Client: How does the starting design sit on its target, a DUF4168 domain-containing protein from Nannocystis?

Target sequence: MFLALVVACGGSGGKVDQAVAIAKELREKPDEAEKILGAHQMTAEQWETLMYEIADDPAMAEQFEAGLQKK

Starting nanobody: DVQLVESGGGLVQPGGSLRLSCAASGDIFSNSIMGWYRQAPGKQRELVATIRPSGTTNYADSVKGRFTISRDNAKNTVYLQMNSLRPEDTAVYYCNAFRLRGGVLPERYWGQGTLVTVSS

Predicted starting complex, target first:
């Protein structure tokens, strides 16, 4: 099975894909932020660092935004 | 309420320059990464440039060396100086603010957009 036949880029840039999943959960249940981050083994400080890293990098920001627009 | 208001778009010939401005209302500016995105007809919106509260900047490869983002914290305004404009830079340019509410919840705010057309 060749990865070349898979058009989806969900596996590349894994930290951005994780951030997309977390951000979607946070949008659905904003009052459960600590529980959601804890389930992903992430502190609020680590999350903040990751979010600013992504937002400040053009390639990661494009991947993050595209991921949030997918189902 | 947070509002982002862009200005400075227009028609310019290839090789020309424009400067876009984005004024932010409210307390959002000082703690936000400010940025410019653009969307050409029929294309996905793409990131052009960002600037952190510290003044640190980043650019898409397609605009490096031609575009400069800057901020004036006293005026709550971010700028995009666009030089050496090309027809492929034609797009609606959107100002964007990104912050973490409560240190956790990612929030983005978008302006209404300002059209830049690069054509002879």
């Amino acid at each position: 099975m060749f990865l070349a036949l898979v058009v989806a880029c969900g596996g590349s840039g894994g930290k951005v894909d994780q951030a997309v999943a977390i951000a979607k959960e946070l949008r659905e249940k904003p009052d459960e932020a600590e529980k959601i981050l804890g389930a992903h083994q992430m502190t609020a400080e680590q999350w903040e660092t990751l979010m600013y890293e992504i937002a400040d990098d053009p390639a990661m920001a494009e991947q993050f935004e595209a991921g949030l627009q997918k189902k | 309420d947070v509002q982002l208001v862009e200005s400075g778009g227009g028609l310019v010939q290839p090789g020309g320059s424009l400067r876009l401005s984005c004024a932010a209302s409210g307390d959002i500016f000082s703690n936000s990464i400010m940025g410019w995105y653009r969307q050409a007809p029929g294309k996905q919106r793409e990131l052009v440039a960002t600037i952190r509260p510290s003044g640190t900047t980043n650019y898409a490869d397609s605009v490096k060396g031609r575009f400069t983002i800057s901020r004036d914290n006293a005026k709550n305004t971010v700028y995009l100086q666009m030089n050496s404009l090309r027809p492929e830079d034609t797009a609606v340019y959107y100002c964007n603010a990104f912050r973490l509410r409560g240190g956790v919840l990612p929030e983005r705010y978008w302006g209404q957009g300002t059209l830049v057309t690069v054509s002879s």

Consultant: All structures and binding effects here are computed, not measured. Numbering runs sequentially along each chain, not by an antibody scheme, and residues are the binder's unless I say "target".

The site is mostly helical. In CDR3, Phe98, Leu100 and Pro106 gather around target Met51, Val104 and Leu105 lie against target Leu26, and Arg108 forms a salt bridge with target Glu65. The Val104 backbone also hydrogen-bonds to target Trp47. In CDR2, Thr50, Arg52 and Asn58 converge on target Asp56. Ile33 in CDR1 rests on target Tyr52, and framework Leu47 on target Pro58.

Client: Explain briefly how p.Phe98Tyr + p.Gly103Ala changes binding.

Consultant: It erodes predicted binding, so the start remains the running best. Phe98 lies against target Met51, Tyr52 and Ala55, where an added hydroxyl may be unwelcome, while Gly103 only grazes target Trp47. No reliable pose emerges to separate the two effects.

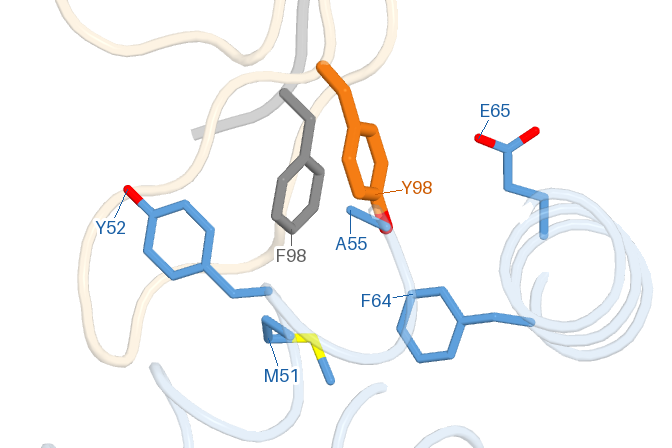
Close-up of p.Phe98Tyr near target Met51, Tyr52 and Ala55, with the old side chain gray, the new one orange and target residues blue. The close-ups each come from a single predicted structure, whose polar contacts are dashed; some don't hold up in repeat predictions, and the text doesn't count them.

Client: What is the expected outcome of p.Ile33Phe + p.Arg52Gly + p.Phe98Gly + p.Leu100Arg?

Consultant: Probably greatly diminished binding, with no dependable pose. The glycines remove the Arg52 salt bridge to target Asp56 and the Phe98 ring, while Arg100 brings charge beside target Met51. All four original residues touch target Tyr52, so the damage could be shared.

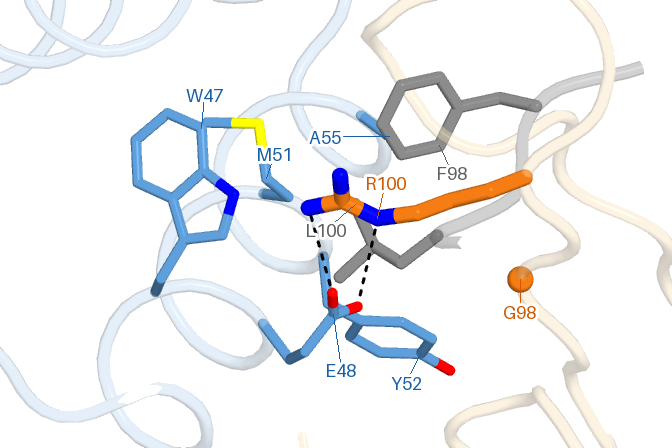
p.Leu100Arg and p.Phe98Gly beside target Glu48, Met51 and Tyr52.

Client: Is p.Ile33Leu + p.Thr56Gly + p.Asn58Arg + p.Leu105Ile a weaker or stronger partner?

Consultant: Stronger, the predictions suggest, and it becomes the running best. Ile105 keeps target Leu26 and adds target Pro30, while Pro106 gains a backbone hydrogen bond to target Arg27. Residue 33 shifts from target Tyr52 to Ala55, Arg58 retains the backbone bond to target Asp56, and position 56 has no steady contact either way. Broader CDR3 contact may help, though no substitution is isolated.

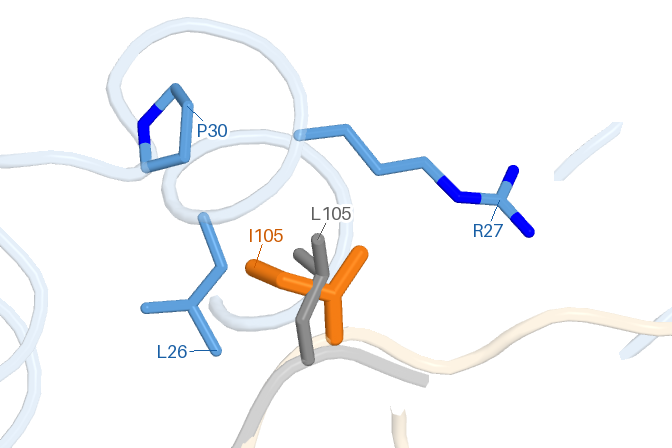
p.Leu105Ile beside target Leu26, Arg27 and Pro30.

Client: Is binding lost with p.Leu33Ile + p.Thr50Val + p.Gly103Asp?

Consultant: Yes, predicted binding declines. Valine lacks the hydroxyl with which Thr50 bonds to target Asp56, and Asp103 puts negative charge near target Glu48. Either could outweigh a new hydrogen bond from Trp110 to target Glu65. Ile33 returns to target Tyr52.

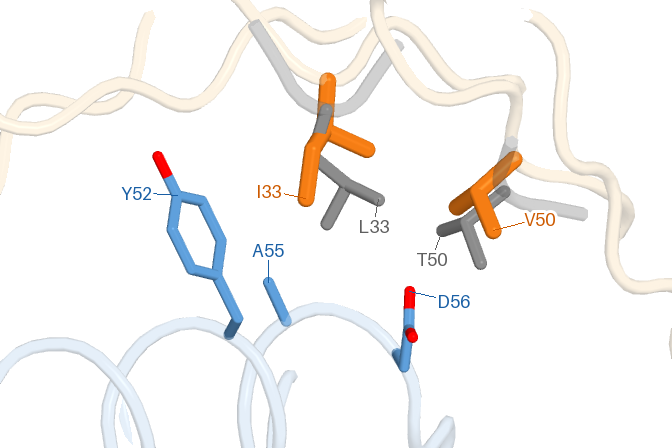
p.Leu33Ile and p.Thr50Val near target Tyr52, Ala55 and Asp56.

Client: True or false: p.Arg52Leu + p.Leu100Arg would cost some binding.

Consultant: True, the predicted loss is large, and no credible pose remains. Leucine cannot replace the salt bridge to target Asp56. Arg100 might seem suited to target Glu48, but it displaces a hydrophobic partner of target Met51.

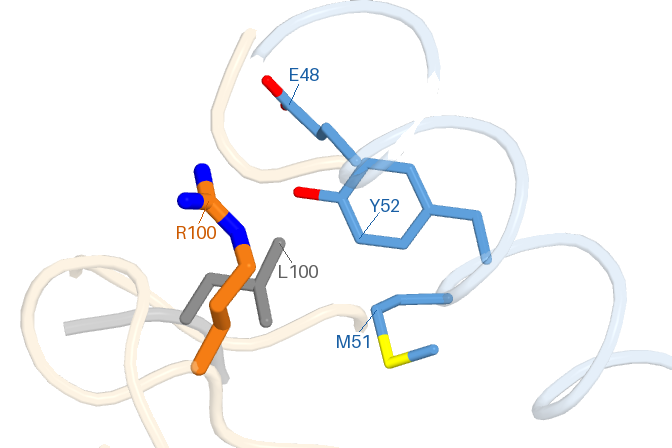
p.Leu100Arg with target Glu48, Met51 and Tyr52.

Client: How does p.Thr50Gln + p.Arg108Tyr change binding?

Consultant: It weakens binding in the model. The longer Gln50 bonds to the backbone of target Ala55 instead of to target Asp56. Tyr108 trades the salt bridge for packing against target Phe64, Glu65 and Leu68, and Pro106 leaves target Met51. The new packing apparently fails to cover those losses.

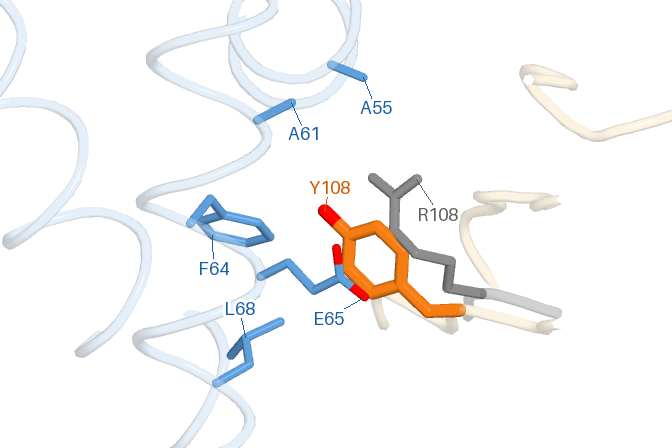
p.Arg108Tyr among target Phe64, Glu65 and Leu68.

Client: What should we expect from p.Phe98Leu + p.Leu100Met + p.Pro106Phe?

Consultant: Probably much poorer binding, and the pose is uncertain. All three original residues touch target Met51. Staying hydrophobic is apparently insufficient: losing the ring at 98, or replacing compact, rigid Pro106, may spoil the fit. Met100 cannot be judged separately.

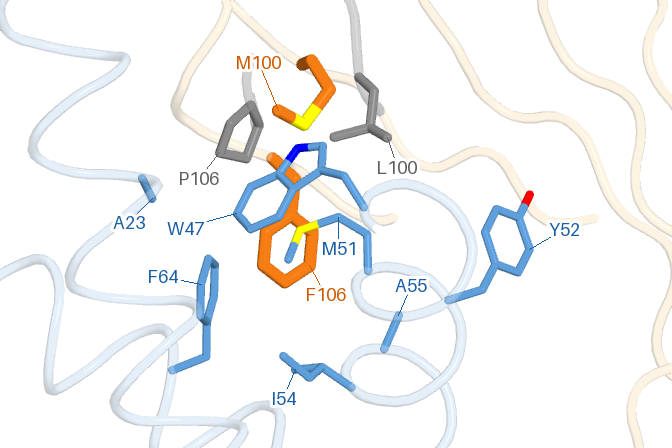
p.Pro106Phe and p.Leu100Met around target Trp47, Met51 and Tyr52.

Client: Does p.Ser54Asp + p.Gly56Thr + p.Arg58Asn + p.Ile105Leu make a weaker or stronger partner?

Consultant: Apparently neither in the predictions, so the running best stands. Positions 54 and 56 make no steady contact before or after, and Asn58 keeps the backbone bond to target Asp56. Leu105 lets go of target Pro30, and the Pro106 bond to target Arg27 disappears, so those contacts seem dispensable here.

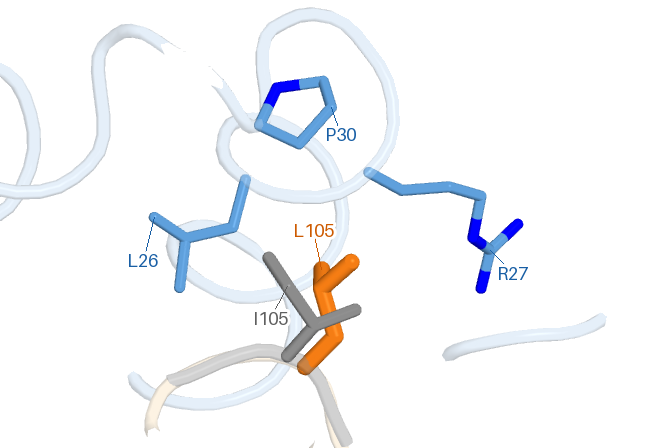
p.Ile105Leu near target Leu26, Arg27 and Pro30.

Client: Is binding lost with p.Arg52Lys + p.Leu100Phe + p.Gly103Ser + p.Val104Ala?

Consultant: Yes, predicted binding falls sharply, leaving no trustworthy pose. Lysine keeps the charge but lacks arginine's forked hydrogen-bonding group for target Asp56. Phe100 adds bulk beside target Met51, Ala104 offers less surface to target Ala33 and Trp47, and Ser103 restricts the loop. Any could contribute.

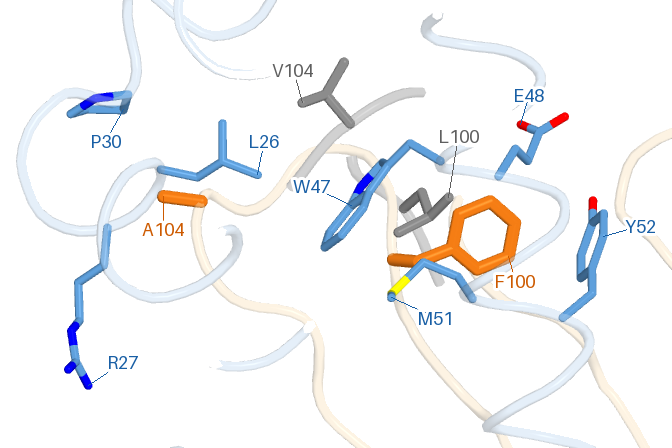
p.Leu100Phe and p.Val104Ala near target Leu26, Trp47 and Met51.

Client: True or false: p.Thr50Trp + p.Arg58Asn + p.Phe98Tyr would cost some binding.

Consultant: True, a heavy loss is predicted, without a reliable pose. Asn58 has been tolerated before, so suspicion falls on bulky Trp50 beside target Asp56 and the Tyr98 hydroxyl near target Met51.

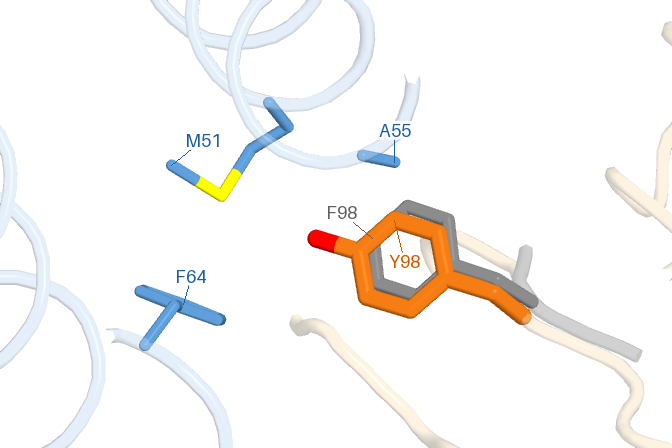
p.Phe98Tyr beside target Met51, Ala55 and Phe64.

Client: Explain how p.Leu33Ile + p.Gly56Thr + p.Arg58Asn + p.Pro106Val affects binding.

Consultant: It lowers predicted binding. The first three restore starting residues, with Ile33 back on target Tyr52. Val106 keeps target Met51 and reaches target Phe64, but loses target Ala23 and the bond to target Arg27. Proline's rigidity may help shape the loop, though the reversions cloud that inference.

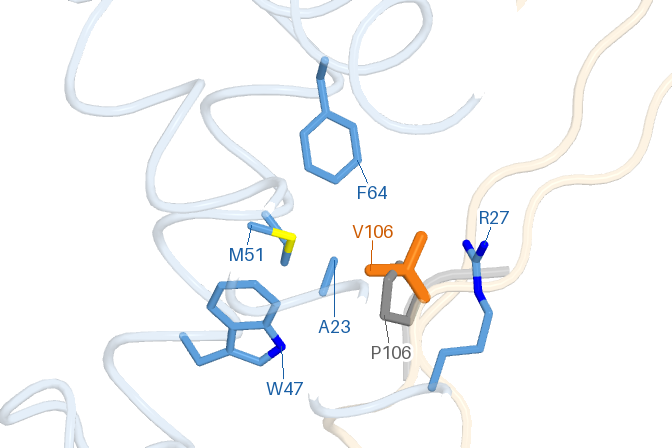
p.Pro106Val among target Ala23, Arg27, Met51 and Phe64.

Client: What is the expected outcome of p.Pro53Val + p.Arg58Asn + p.Arg108Trp?

Consultant: Probably improved binding, making this the running best. Trp108 gives up the salt bridge to target Glu65 and lies against target Met51 and Phe64, a nonpolar surface that plausibly suits its large ring. Asn58 keeps its backbone bond, and Val53 has no steady contact. Leu33 and Thr50 now press on target Asp56, and Ala60 on target Pro58, although Pro106 loses target Arg27.

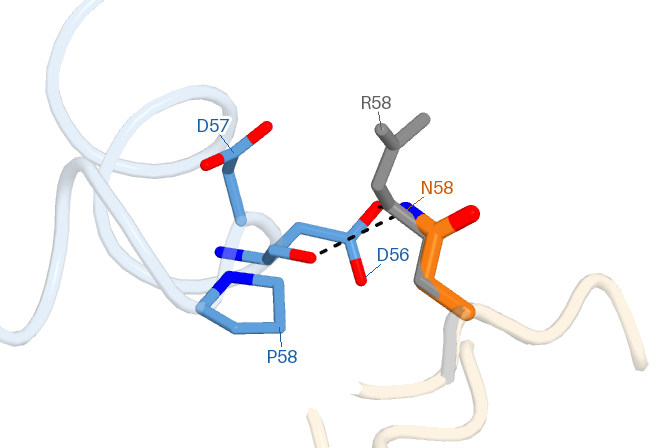
p.Arg58Asn next to target Asp56, Asp57 and Pro58.

Client: Is p.Phe98Tyr + p.Val104Met + p.Pro106Trp + p.Trp108Met a weaker or stronger partner?

Consultant: Far weaker, the model suggests, and it finds no convincing pose. Larger residues at 104 and 106 may crowd target Leu26 and Trp47, Met108 removes the ring against target Phe64, and Tyr98 again adds a hydroxyl beside target Met51.

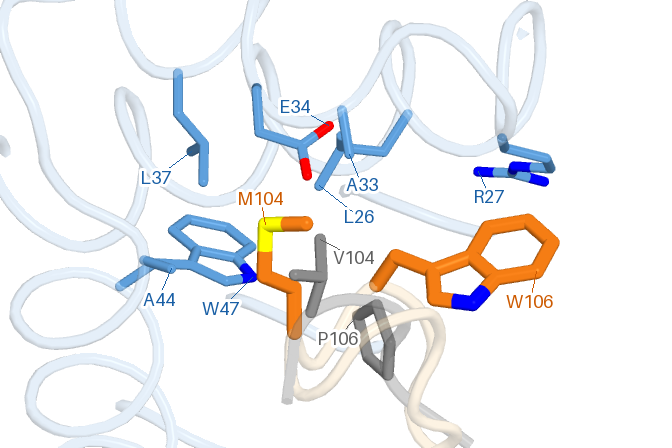
p.Val104Met and p.Pro106Trp near target Leu26, Ala33 and Trp47.

Client: Is binding lost with p.Leu33Ile + p.Leu100Met + p.Gly103His?

Consultant: No, a gain is predicted, and this becomes the running best. Flexible Met100 keeps leucine's contacts with target Glu48, Met51 and Tyr52, adding target Trp47 and a backbone hydrogen bond to target Tyr52. Where glycine hardly reaches the surface, His103 rests against target Glu48 and hydrogen-bonds to it. Together these may outweigh Ile33 leaving target Ala55 and Pro106 leaving target Met51. The earlier loss involving Met100 therefore likely reflects its companions.

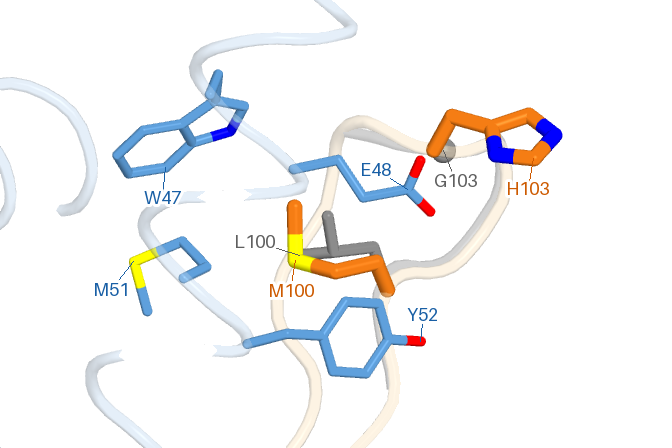
p.Leu100Met and p.Gly103His with target Trp47, Glu48, Met51 and Tyr52.

Client: True or false: p.Met100Leu + p.His103Gly + p.Trp108Gln would cost some binding.

Consultant: True, much of the predicted binding goes. Leu100 loses target Trp47 and Tyr52, Gly103 cannot make histidine's bond to target Glu48, and polar Gln108 abandons target Met51 and Phe64. Framework Gln44 also loses target Glu62 and Ala66. Pro106 regains target Ala23 and Arg27, apparently to little avail.

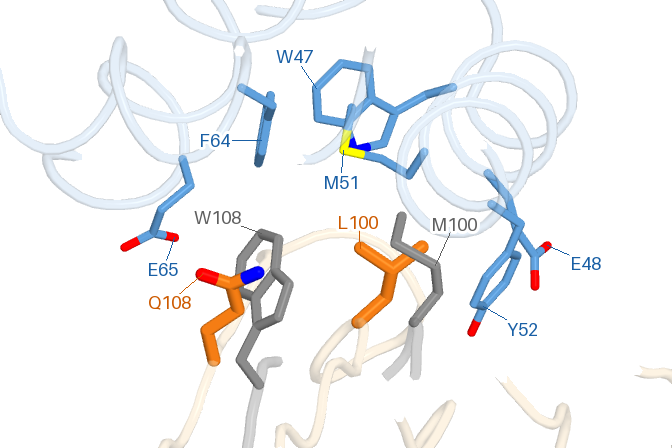
p.Met100Leu and p.Trp108Gln near target Trp47, Met51, Tyr52 and Phe64.

Client: How does p.Met100Asp + p.Ile105Thr + p.Pro106Val change binding?

Consultant: It severely erodes predicted binding, with no settled pose. Asp100 puts a short, negative side chain into largely hydrophobic surroundings beside target Glu48, a likely mismatch. Val106 again removes the proline, here against target Trp47, while Thr105 replaces a residue that only brushes target Pro30.

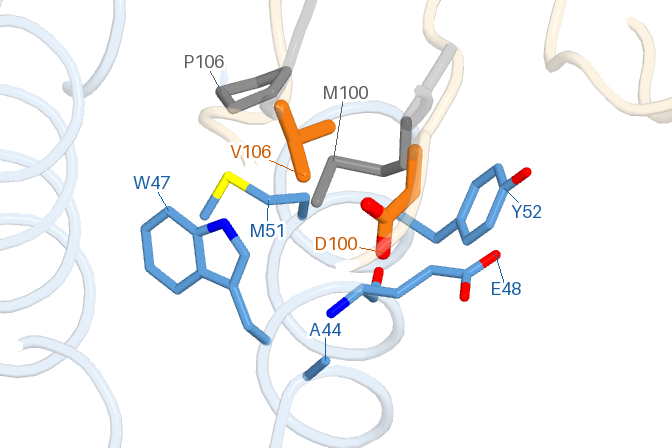
p.Met100Asp and p.Pro106Val beside target Trp47, Glu48 and Met51.

Client: What is the expected outcome of p.Tyr59Phe + p.Ile105Tyr?

Consultant: Probably improved binding, and it takes over as the running best. Tyr105 turns a glancing contact with target Pro30 into packing plus a hydrogen bond to its backbone. Aromatic rings often sit well on proline. Position 59 only skims target Pro58 either way, so Tyr105 is the likelier contributor, though not isolated.

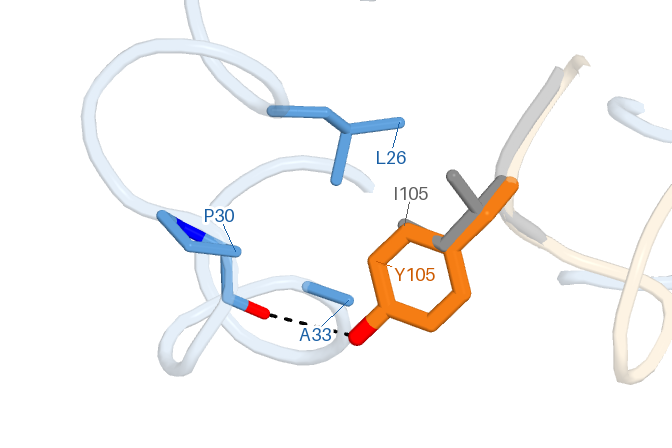
p.Ile105Tyr near target Leu26, Pro30 and Ala33.

Client: Does p.Asn31Asp + p.Phe98Leu make a weaker or stronger partner?

Consultant: Much weaker, by prediction. Position 31 remains marginal, but Leu98 loses target Tyr52 while keeping target Met51 and Ala55. Arg52 and Asn58 loosen their hold on target Asp56, and Leu47 leaves target Ala61, despite extra packing by Tyr105 and Trp108. The Phe98 ring may help seat the wider interface, although the added charge at 31 could also matter.

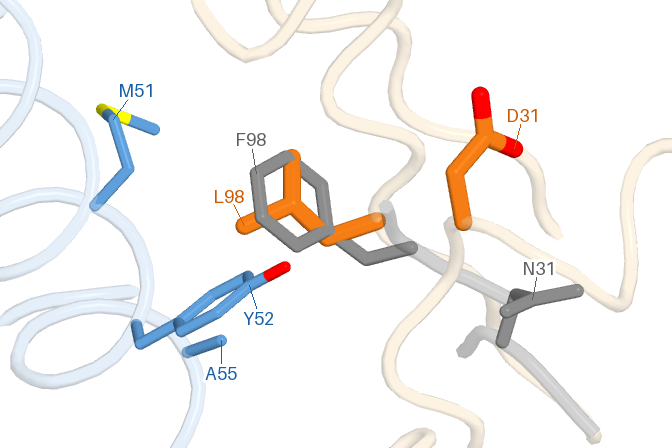
p.Phe98Leu and p.Asn31Asp with target Met51, Tyr52 and Ala55.

Client: Is binding lost with p.Ile33Leu + p.Trp108Tyr?

Consultant: No, predicted binding is about preserved, and the running best stays. Leu33 touches target Tyr52, Ala55 and Asp56 just as isoleucine does, though Arg52 packs less against target Asp56. Tyr108 keeps target Phe64 but releases target Met51, which Pro106 picks up. This hints that the earlier loss with Tyr108 owes more to Gln50, although the background differs.

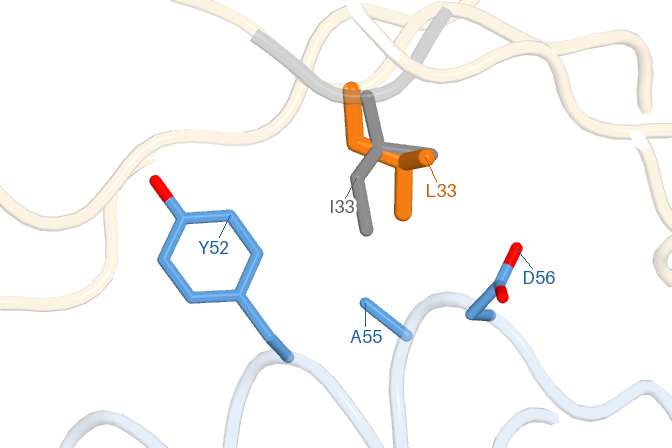
p.Ile33Leu beside target Tyr52, Ala55 and Asp56.

Client: Which design is best overall?

Consultant: The one reached with p.Tyr59Phe + p.Ile105Tyr. It is predicted to bind far better than the start, with a confidently modelled interface. Altogether it carries p.Pro53Val + p.Thr56Gly + p.Tyr59Phe + p.Leu100Met + p.Gly103His + p.Leu105Tyr + p.Arg108Trp.

Final sequence: DVQLVESGGGLVQPGGSLRLSCAASGDIFSNSIMGWYRQAPGKQRELVATIRVSGGTNFADSVKGRFTISRDNAKNTVYLQMNSLRPEDTAVYYCNAFRMRGHVYPEWYWGQGTLVTVSS

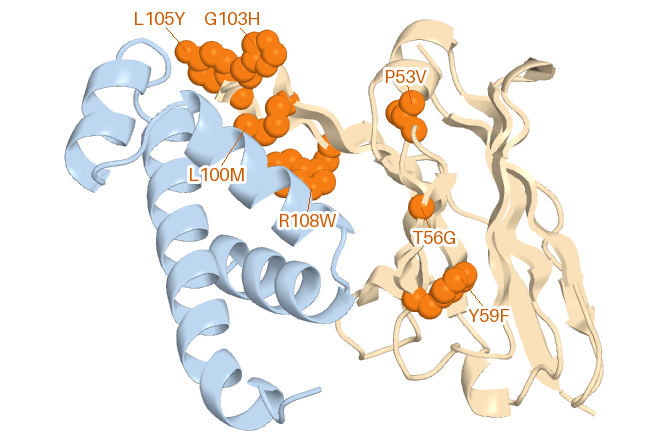
The whole final complex, with the target pale blue, the binder pale orange and side chains that differ from the start as orange spheres.

Client: So what does this target want from a binder?

Consultant: The predictions favor a hydrophobic CDR3 covering target Trp47, Met51, Tyr52 and Phe64: phenylalanine at 98, flexible methionine at 100, compact Val104 and Pro106, and an aromatic ring at 108. At its edges, they favor side chains that both pack and hydrogen-bond, namely His103 for target Glu48 and Tyr105 for target Pro30.

They also favor a polar cluster around target Asp56, with small Thr50, positively charged Arg52, and asparagine or arginine at 58. Isoleucine or leucine serves at 33. The framework adds support, with Leu47 and Ala60 on target Pro58 and Arg45 paired with target Glu65.

Avoid replacing Thr50, Arg52, Phe98, Val104 or Pro106, putting charge at 100, or placing an acid at 103. Every such design fares worse in the predictions, although the substitutions always come in groups, so each position's share remains an inference.